# Mutating a nanobody against RsfS

The target was the bacterial ribosomal silencing factor RsfS.

Target sequence: MGPSESPGGKVVIDLDSLEKVRIIASTVRDKKAKDVTVLELKEISIITDYFVVCSGESTTQVRAIVDHIEERLRSQGFRPAGVEGYRNSQWILMDFGDVIVHVFEDETRKFYTIEKLWLDAPRIEI

Starting nanobody, numbered sequentially along the chain: QVQLQESGGGLVQAGGSLRLSCAASGNIFSIASMGWYRQAPGKEREFVAATDLLGIVKYADSVKGRFTISRDNAKNTVYLQMNSLKPEDTAVYYCASNRPKYWGQGTQVTVSS

Co-folded model of the target and the binder:
């Protein structure tokens, strides 16, 4: 039930999650996302293993970032379990299971300060 | 240290409802997420539902659409509303927090035919 019960015969689950994170980080940087931050939650949360957080300067850019992530991960065989907030594009959440992506419009990110809720989570340099 | 206390278990007929509560105490500011696991006799403990400070929720496929997890931040309490209960939902339900790292003592839920 927990992480210690990972299926046999695959490369370590964490490596698969980190590869997904690397693809997402590269993808958002290609679209000129700001303040790309990766939080490692695999020792502190039941919900997911990683947050990837970034900003766009406008809702148009936020939507473009999210569309690009979806395209890139779909080409790798990954589909999100859910996408929320796309209509307004002020804060879009993409749930890939072991990775959750938060793409904010710049002013909305200042308002929510999501990183401060997990000050104890390690940040990963990617 | 985080302490977790479940309540709300009991006996209910199939198709009925129960609401479980889990109150957290101690070092509550270290809690990143809270959730529910269950264990039926002779089976391994399994994930049921979880939520976090942002209100992101996750459910096991077997309970989606029937169970709802929610939080009351003022009371440091997480609830599991269980509707349309089936005999296979019979188990000890455990509250858990963080990865999990902390566990409650469990509350028995018994669903009769």

All structures and outcomes here were computed, not measured in an assay.

## S97L

The binder's S97, in CDR3, only grazed the target's I46. Per the model, replacing it with leucine probably left affinity unchanged, and the starting design remained the parent sequence. L97 made no lasting contact with the target, so its extra hydrophobic surface apparently went unused.

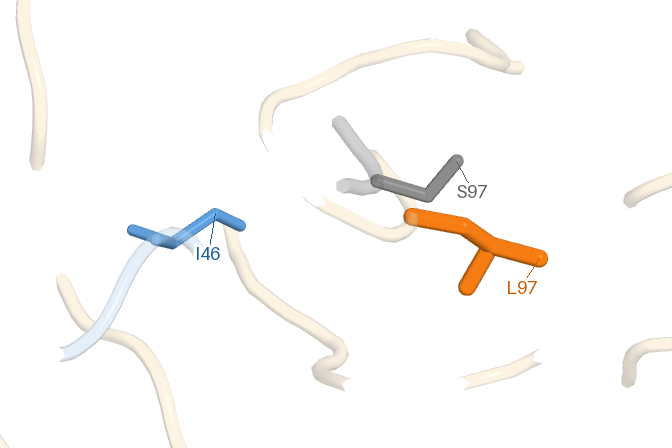
S97L beside target I46, with the old side chain gray, the new one orange and target residues blue. Throughout, dashed lines are the polar contacts of just the one model drawn; the text counts only contacts that most of the models share.

## S97V

Valine next replaced the same serine at the fringe of target I46. Relative to the parent sequence, S97V made the predicted interaction stronger, and it was carried forward.

V97 had no persistent target contact either, but the binder's L53 now packed against target W118. The benefit was probably indirect. Unlike serine or leucine, valine is β-branched and may have steadied the base of CDR3, although the contacts did not establish this.

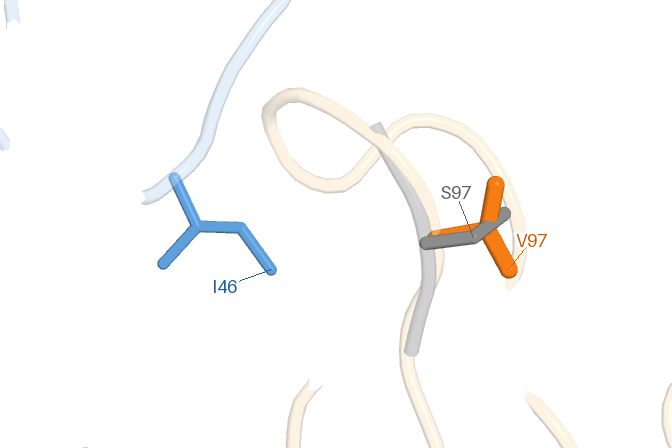
S97V beside target I46.

## L54I

In CDR2, the binder's L54 lay against a hydrophobic patch formed by target F51, W91, I114, L117 and W118. The computed binding outlook for L54I was favorable, and it joined S97V in the parent sequence.

I54 kept F51, W91 and I114, while the binder's neighboring L53 covered L117 and W118. Isoleucine branches closer to the backbone and may have fitted more comfortably. A shorter contact list need not mean a poorer interface.

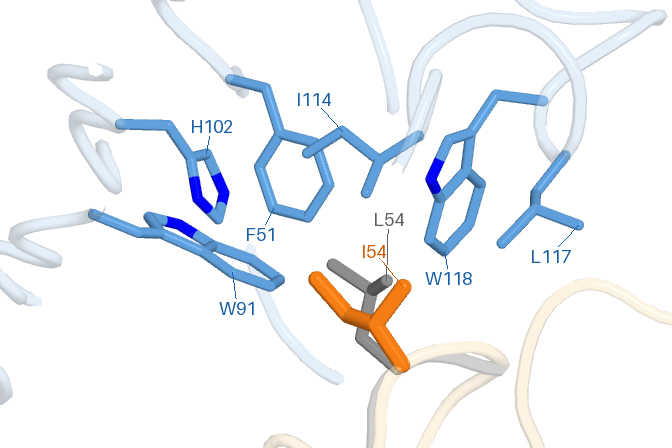
L54I among target F51, W91, I114, L117 and W118.

## L53F

The binder's L53, also in CDR2, rested on target L117 and W118. Introduced into the parent sequence, L53F produced a large loss in predicted binding and was dropped. The model could not place this mutant with confidence, leaving no contacts to interpret. Phenylalanine is hydrophobic too, so its bulk or rigid shape was the likelier problem.

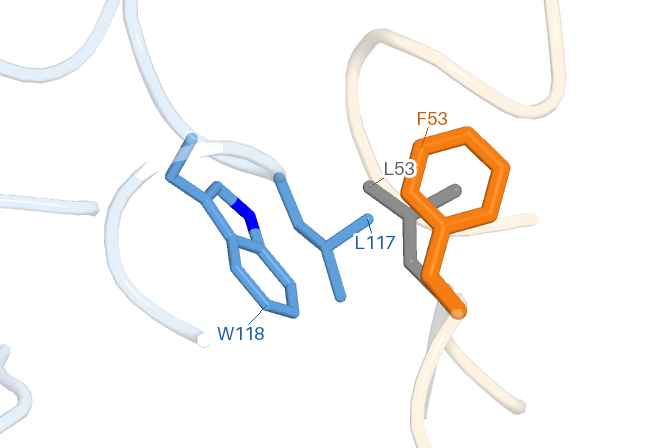
L53F with target L117 and W118.

## N98R

In CDR3, the binder's N98 formed a backbone-to-backbone hydrogen bond with target I46. Checked in silico, N98R looked like a major downgrade and was not kept.

R98 packed on target I44, and the hydrogen bond was gone. The binder's A32 and L53 also lost target I44 and W118 respectively, while its F29 picked up target L117 and L119. The long side chain probably displaced the loop, showing how a backbone bond can depend on the side chain attached.

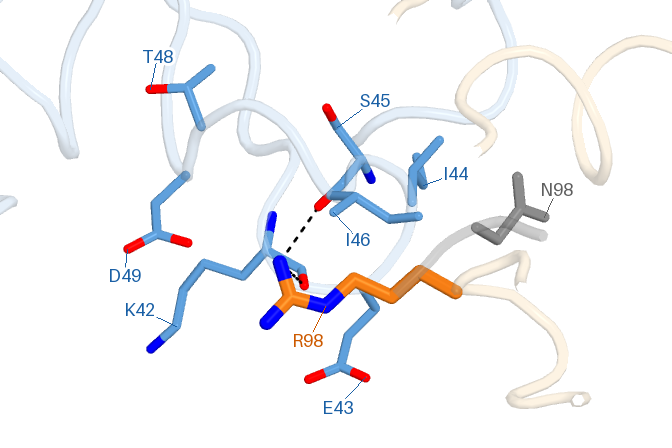
N98R along the target loop around I44, S45 and I46.

## N98Y

Tyrosine then replaced the binder's N98, the backbone partner of target I46. With the parent sequence as the baseline, N98Y sharply lowered predicted affinity and was discarded.

Y98 packed on target I44, S45 and I46 without the backbone bond. The binder's Y37 reached target I46, and its R99 touched target I44 and traded a backbone bond with K42 for one with L117. Binder A32 and L53 lost the same contacts as with arginine. Both large residues thus seemed to disturb the alignment with the target loop.

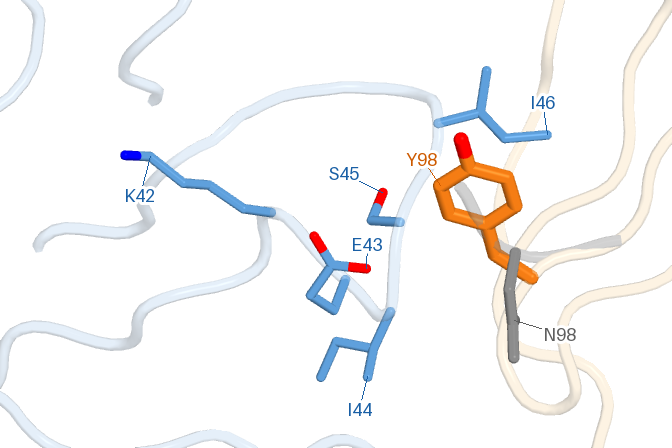
N98Y near target I44, S45 and I46.

## S30N

The binder's S30, in CDR1, had no stable contact with the target. The model suggested that S30N did not alter affinity, so serine stayed. N30 merely brushed target D120, as might be expected of a small polar residue at the rim.

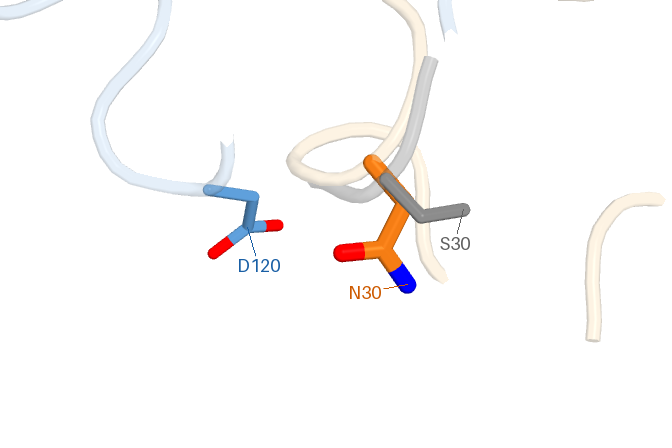
S30N near target D120.

## S30F

Phenylalanine was substituted for the same non-contacting binder serine. Compared with the parent sequence, S30F made the predicted interaction much weaker and was set aside.

F30 packed on target I44, W118 and D120, but the backbone bond between binder N98 and target I46 disappeared. Accommodating the ring probably pulled the binder out of register, which the smaller asparagine had apparently avoided.

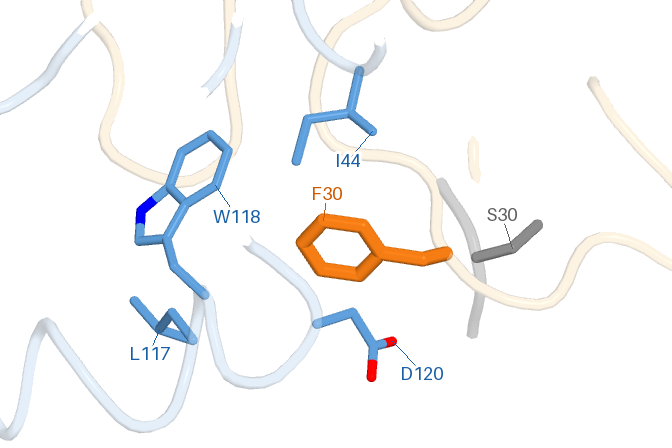
S30F with target I44, L117, W118 and D120.

## S33Y

In CDR1, the binder's S33 packed on target S45 and hydrogen-bonded to the backbone of I46. The predicted outlook for S33Y was very poor, and serine was retained. No reliable binding mode emerged. Tyrosine carries its hydroxyl much farther out, so it probably could neither fit here nor reproduce the bond.

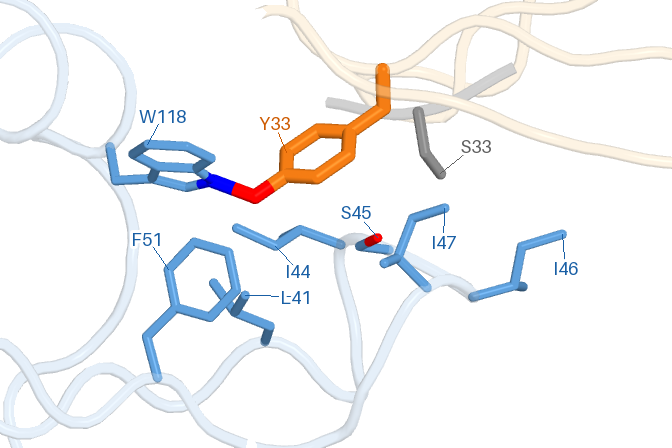
S33Y beside target I44, S45, I46 and I47.

## R99Y

The binder's R99, in CDR3, hydrogen-bonded to the backbones of target K42, S45 and T48, packed on K42 and E43, and formed a salt bridge with D49. Putting tyrosine there caused a large loss in modelled binding, and the mutant was rejected. Its placement was uncertain, but the long, rigid aromatic side chain may have fitted badly into this polar loop.

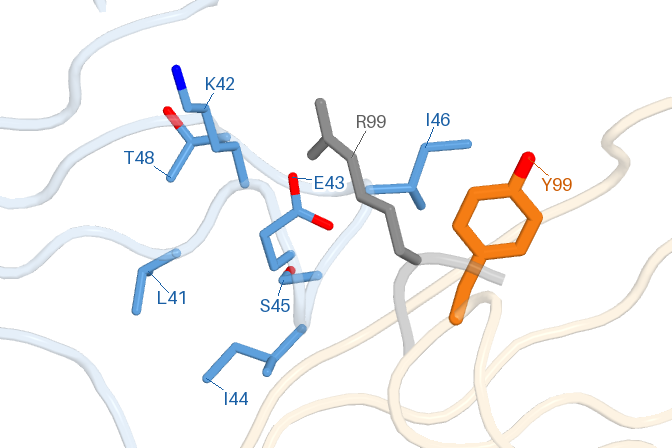
R99Y at the target loop containing K42, E43, S45 and T48.

## D52L

The binder's D52, in CDR2, lay against target I47. In silico, D52L appeared far worse than the parent sequence and was not adopted.

The model found no convincing arrangement for the complex. Leucine might seem a natural partner for isoleucine, so the contact alone did not explain this result. The small, polar aspartate may have helped shape CDR2.

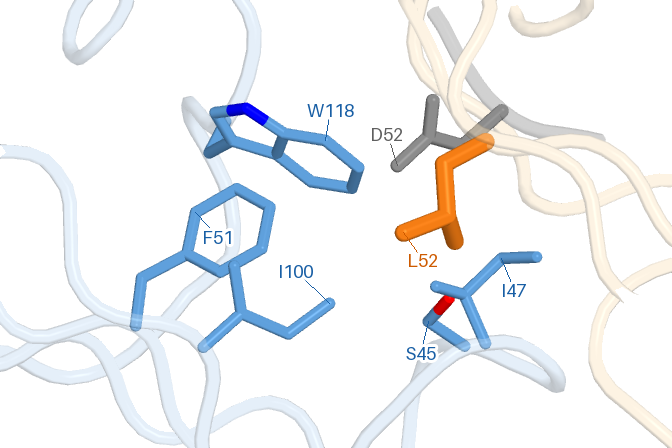
D52L laid onto the parent sequence's pose, near target I47, F51 and W118.

## I56Q

The binder's I56, in CDR2, sat among target I47, F51, L93 and I100. Against the parent baseline, I56Q greatly reduced predicted affinity and was abandoned.

Q56 kept only L93. The binder's K58 lost its backbone bond to target I47 and its salt bridge to D95, and binder S33 stopped packing on target S45. A polar amide probably suited this hydrophobic cluster poorly, loosening other contacts too.

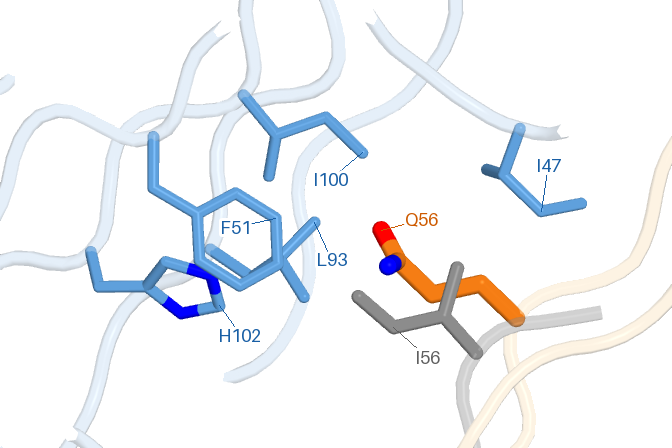
I56Q among target I47, F51, L93 and I100.

## L53E

Glutamate replaced the binder's L53, which covered target L117 and W118. According to the model, L53E probably lowered affinity, though less severely than L53F, and leucine stayed.

E53 hardly reached L117 and lost W118. A carboxylate is a poor partner for nonpolar surface, and the two mutants together suggested a need for a hydrophobic residue of moderate size.

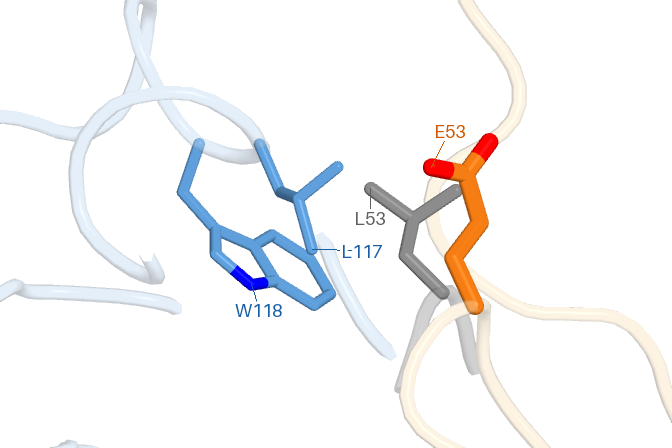
L53E with target L117 and W118.

## R99K

Lysine replaced the binder's R99, with its bonds to the target loop and salt bridge to D49. The predicted interaction was about as strong as before, so the parent sequence stood.

K99 still packed on target K42 and E43 and made a backbone-to-backbone bond with I44, but lacked the salt bridge and arginine's hydrogen bonds. That elaborate network evidently mattered less than its appearance suggested.

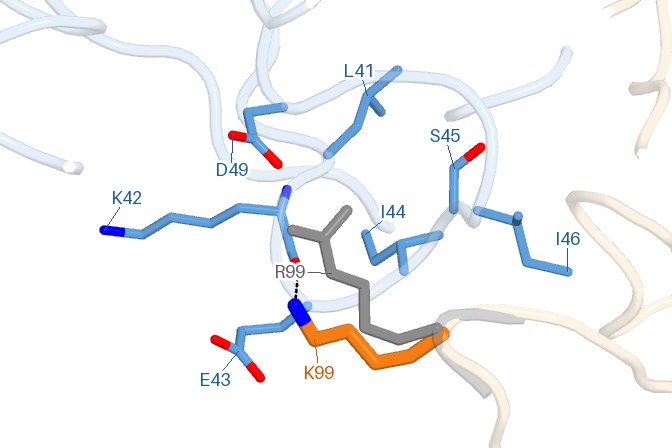
R99K near target K42, E43, I44 and D49.

## A32M

The binder's A32, in CDR1, packed against target I44. The modelled binding outlook for A32M was unfavorable, and alanine was kept. M32 touched the same residue and gained no other partner. The contacts did not explain the loss, though crowding was plausible.

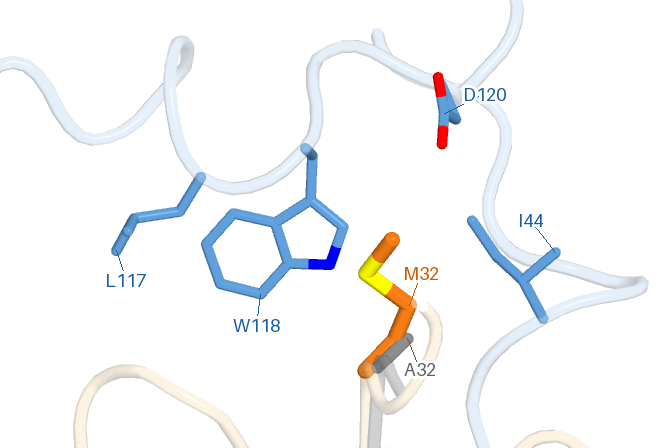
A32M with target I44, L117, W118 and D120.

## K58E

In CDR2, the binder's K58 packed on target I47, hydrogen-bonded to its backbone and formed a salt bridge with D95. Reversing the charge with K58E brought a steep loss in predicted binding, and the mutation was dropped.

The mutant could not be positioned reliably. Glutamate would be expected to repel D95, and its side chain cannot donate a hydrogen bond to a backbone carbonyl.

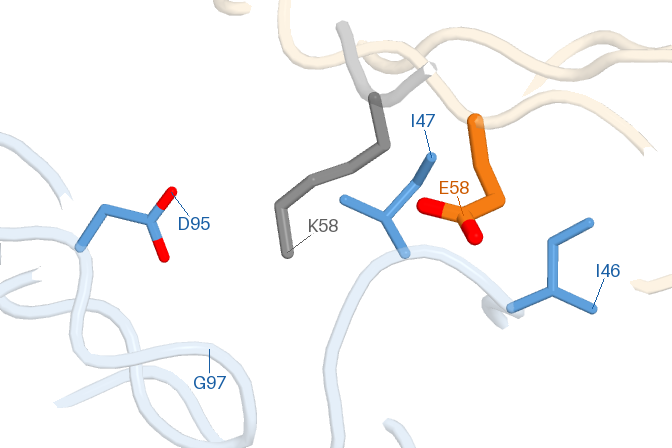
K58E near target I47 and D95.

## R99H

Histidine replaced the binder's R99, which engaged target K42, E43, S45, T48 and D49. Computationally, R99H looked like a wash, and arginine remained.

H99 simply packed on target E43 and I44, again suggesting that the salt bridge was dispensable. Because histidine was tolerated, a ring alone could not explain the tyrosine result. Tyrosine's greater size and hydrophobicity were more plausible causes.

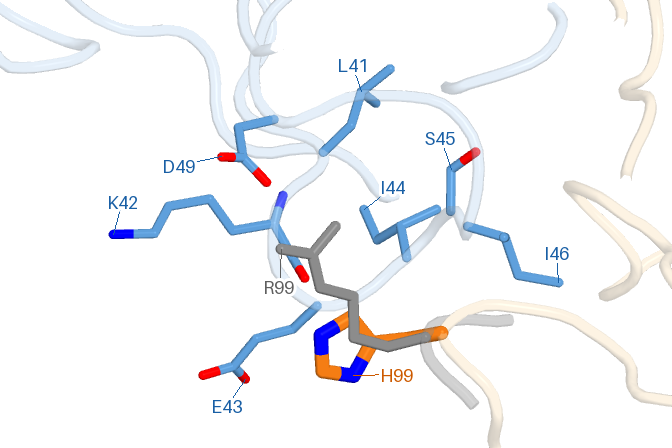
R99H near target K42, E43, I44 and D49.

## S33P

Proline replaced the binder's S33, which touched target S45 and bonded to the I46 backbone. Taking the parent sequence as the baseline, S33P lowered predicted affinity drastically and was not retained.

No trustworthy complex was obtained. Proline has no hydrogen-bond donor and constrains the backbone. Like tyrosine, it probably could not reproduce serine's close polar contact.

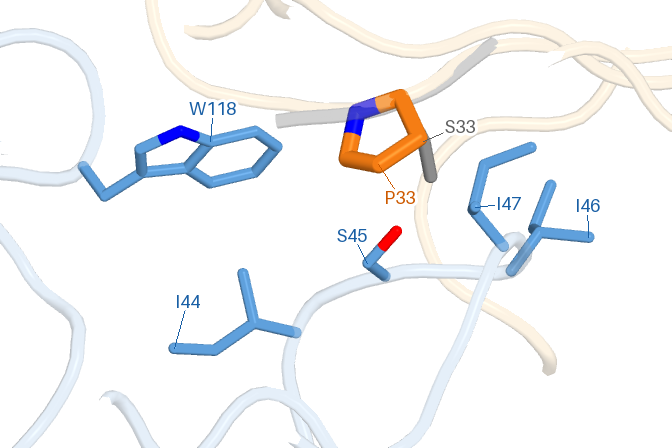
S33P laid onto the parent sequence's pose, beside target S45 and I46.

## D52Y

Tyrosine replaced the binder's D52, whose only partner was target I47. Per the model, D52Y probably weakened binding considerably, so the parent sequence was unchanged.

Y52 packed on target I47, F51, L93, I100 and H102 and hydrogen-bonded to H102, but the whole binder shifted. Its L53, I56 and R99 reached target W91, D95 and I44 respectively, while its A32 and S33 lost their hold on target I44, S45 and I46. As with leucine, a larger and more hydrophobic residue seemed incompatible with the original fit.

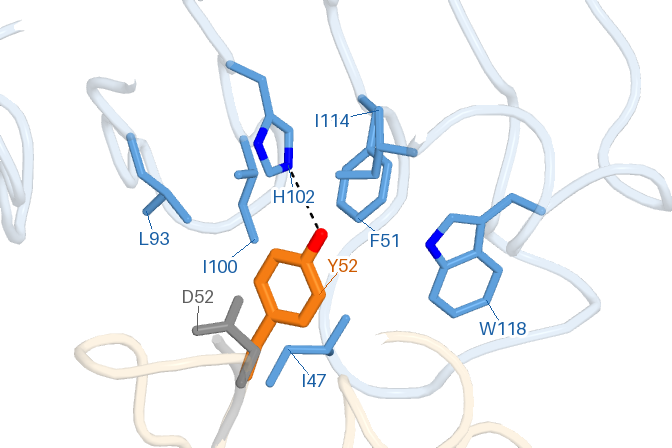
D52Y near target I47, F51, L93, I100 and H102, with the old binder laid onto the new pose.

## The resulting design

The best design carried L54I and S97V. It was predicted to bind better than the starting nanobody, with a confidently modelled interface.

Final sequence: QVQLQESGGGLVQAGGSLRLSCAASGNIFSIASMGWYRQAPGKEREFVAATDLIGIVKYADSVKGRFTISRDNAKNTVYLQMNSLKPEDTAVYYCAVNRPKYWGQGTQVTVSS

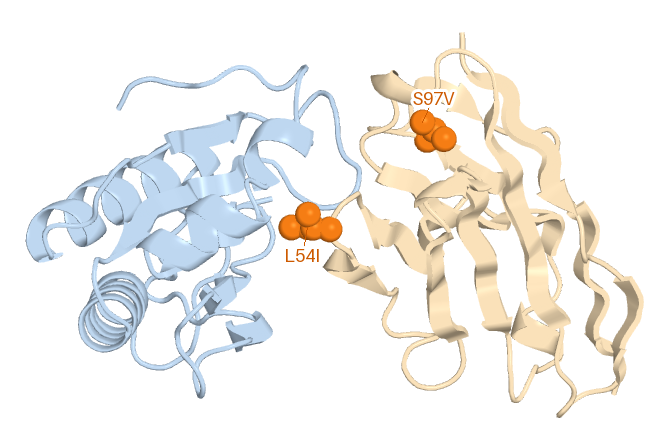
The final complex, with the target pale blue, the binder pale orange and the side chains that differ from the start as orange spheres.

## What RsfS wants from a binder

The predictions favored a close fit to the target's K42–D49 loop. Binder S33 and N98 hydrogen-bonded to the I46 backbone, and A32 packed on I44, with each preferred over the larger residues tried. Framework F47 and CDR2 A50 of the binder also packed on target I46 but were not mutated.

On the adjoining hydrophobic surface, the model favored branched aliphatic side chains: binder L53 on target L117 and W118, binder I54 on F51, W91 and I114, and binder I56 on I47, F51, L93 and I100. It also preferred aspartate at binder position 52, a positive lysine at 58 facing target D95, and valine just behind the interface at 97. Position 99 accepted arginine, lysine or histidine, and position 30 serine or asparagine.

The predictions argued against polar residues at binder positions 53 and 56, negative charge at 58, proline at 33, leucine at 52, and large aromatic rings at 30, 33, 52, 53, 98 and 99. Extra contacts were not favored when they came at the cost of the hydrogen bonds to the target's I46 backbone.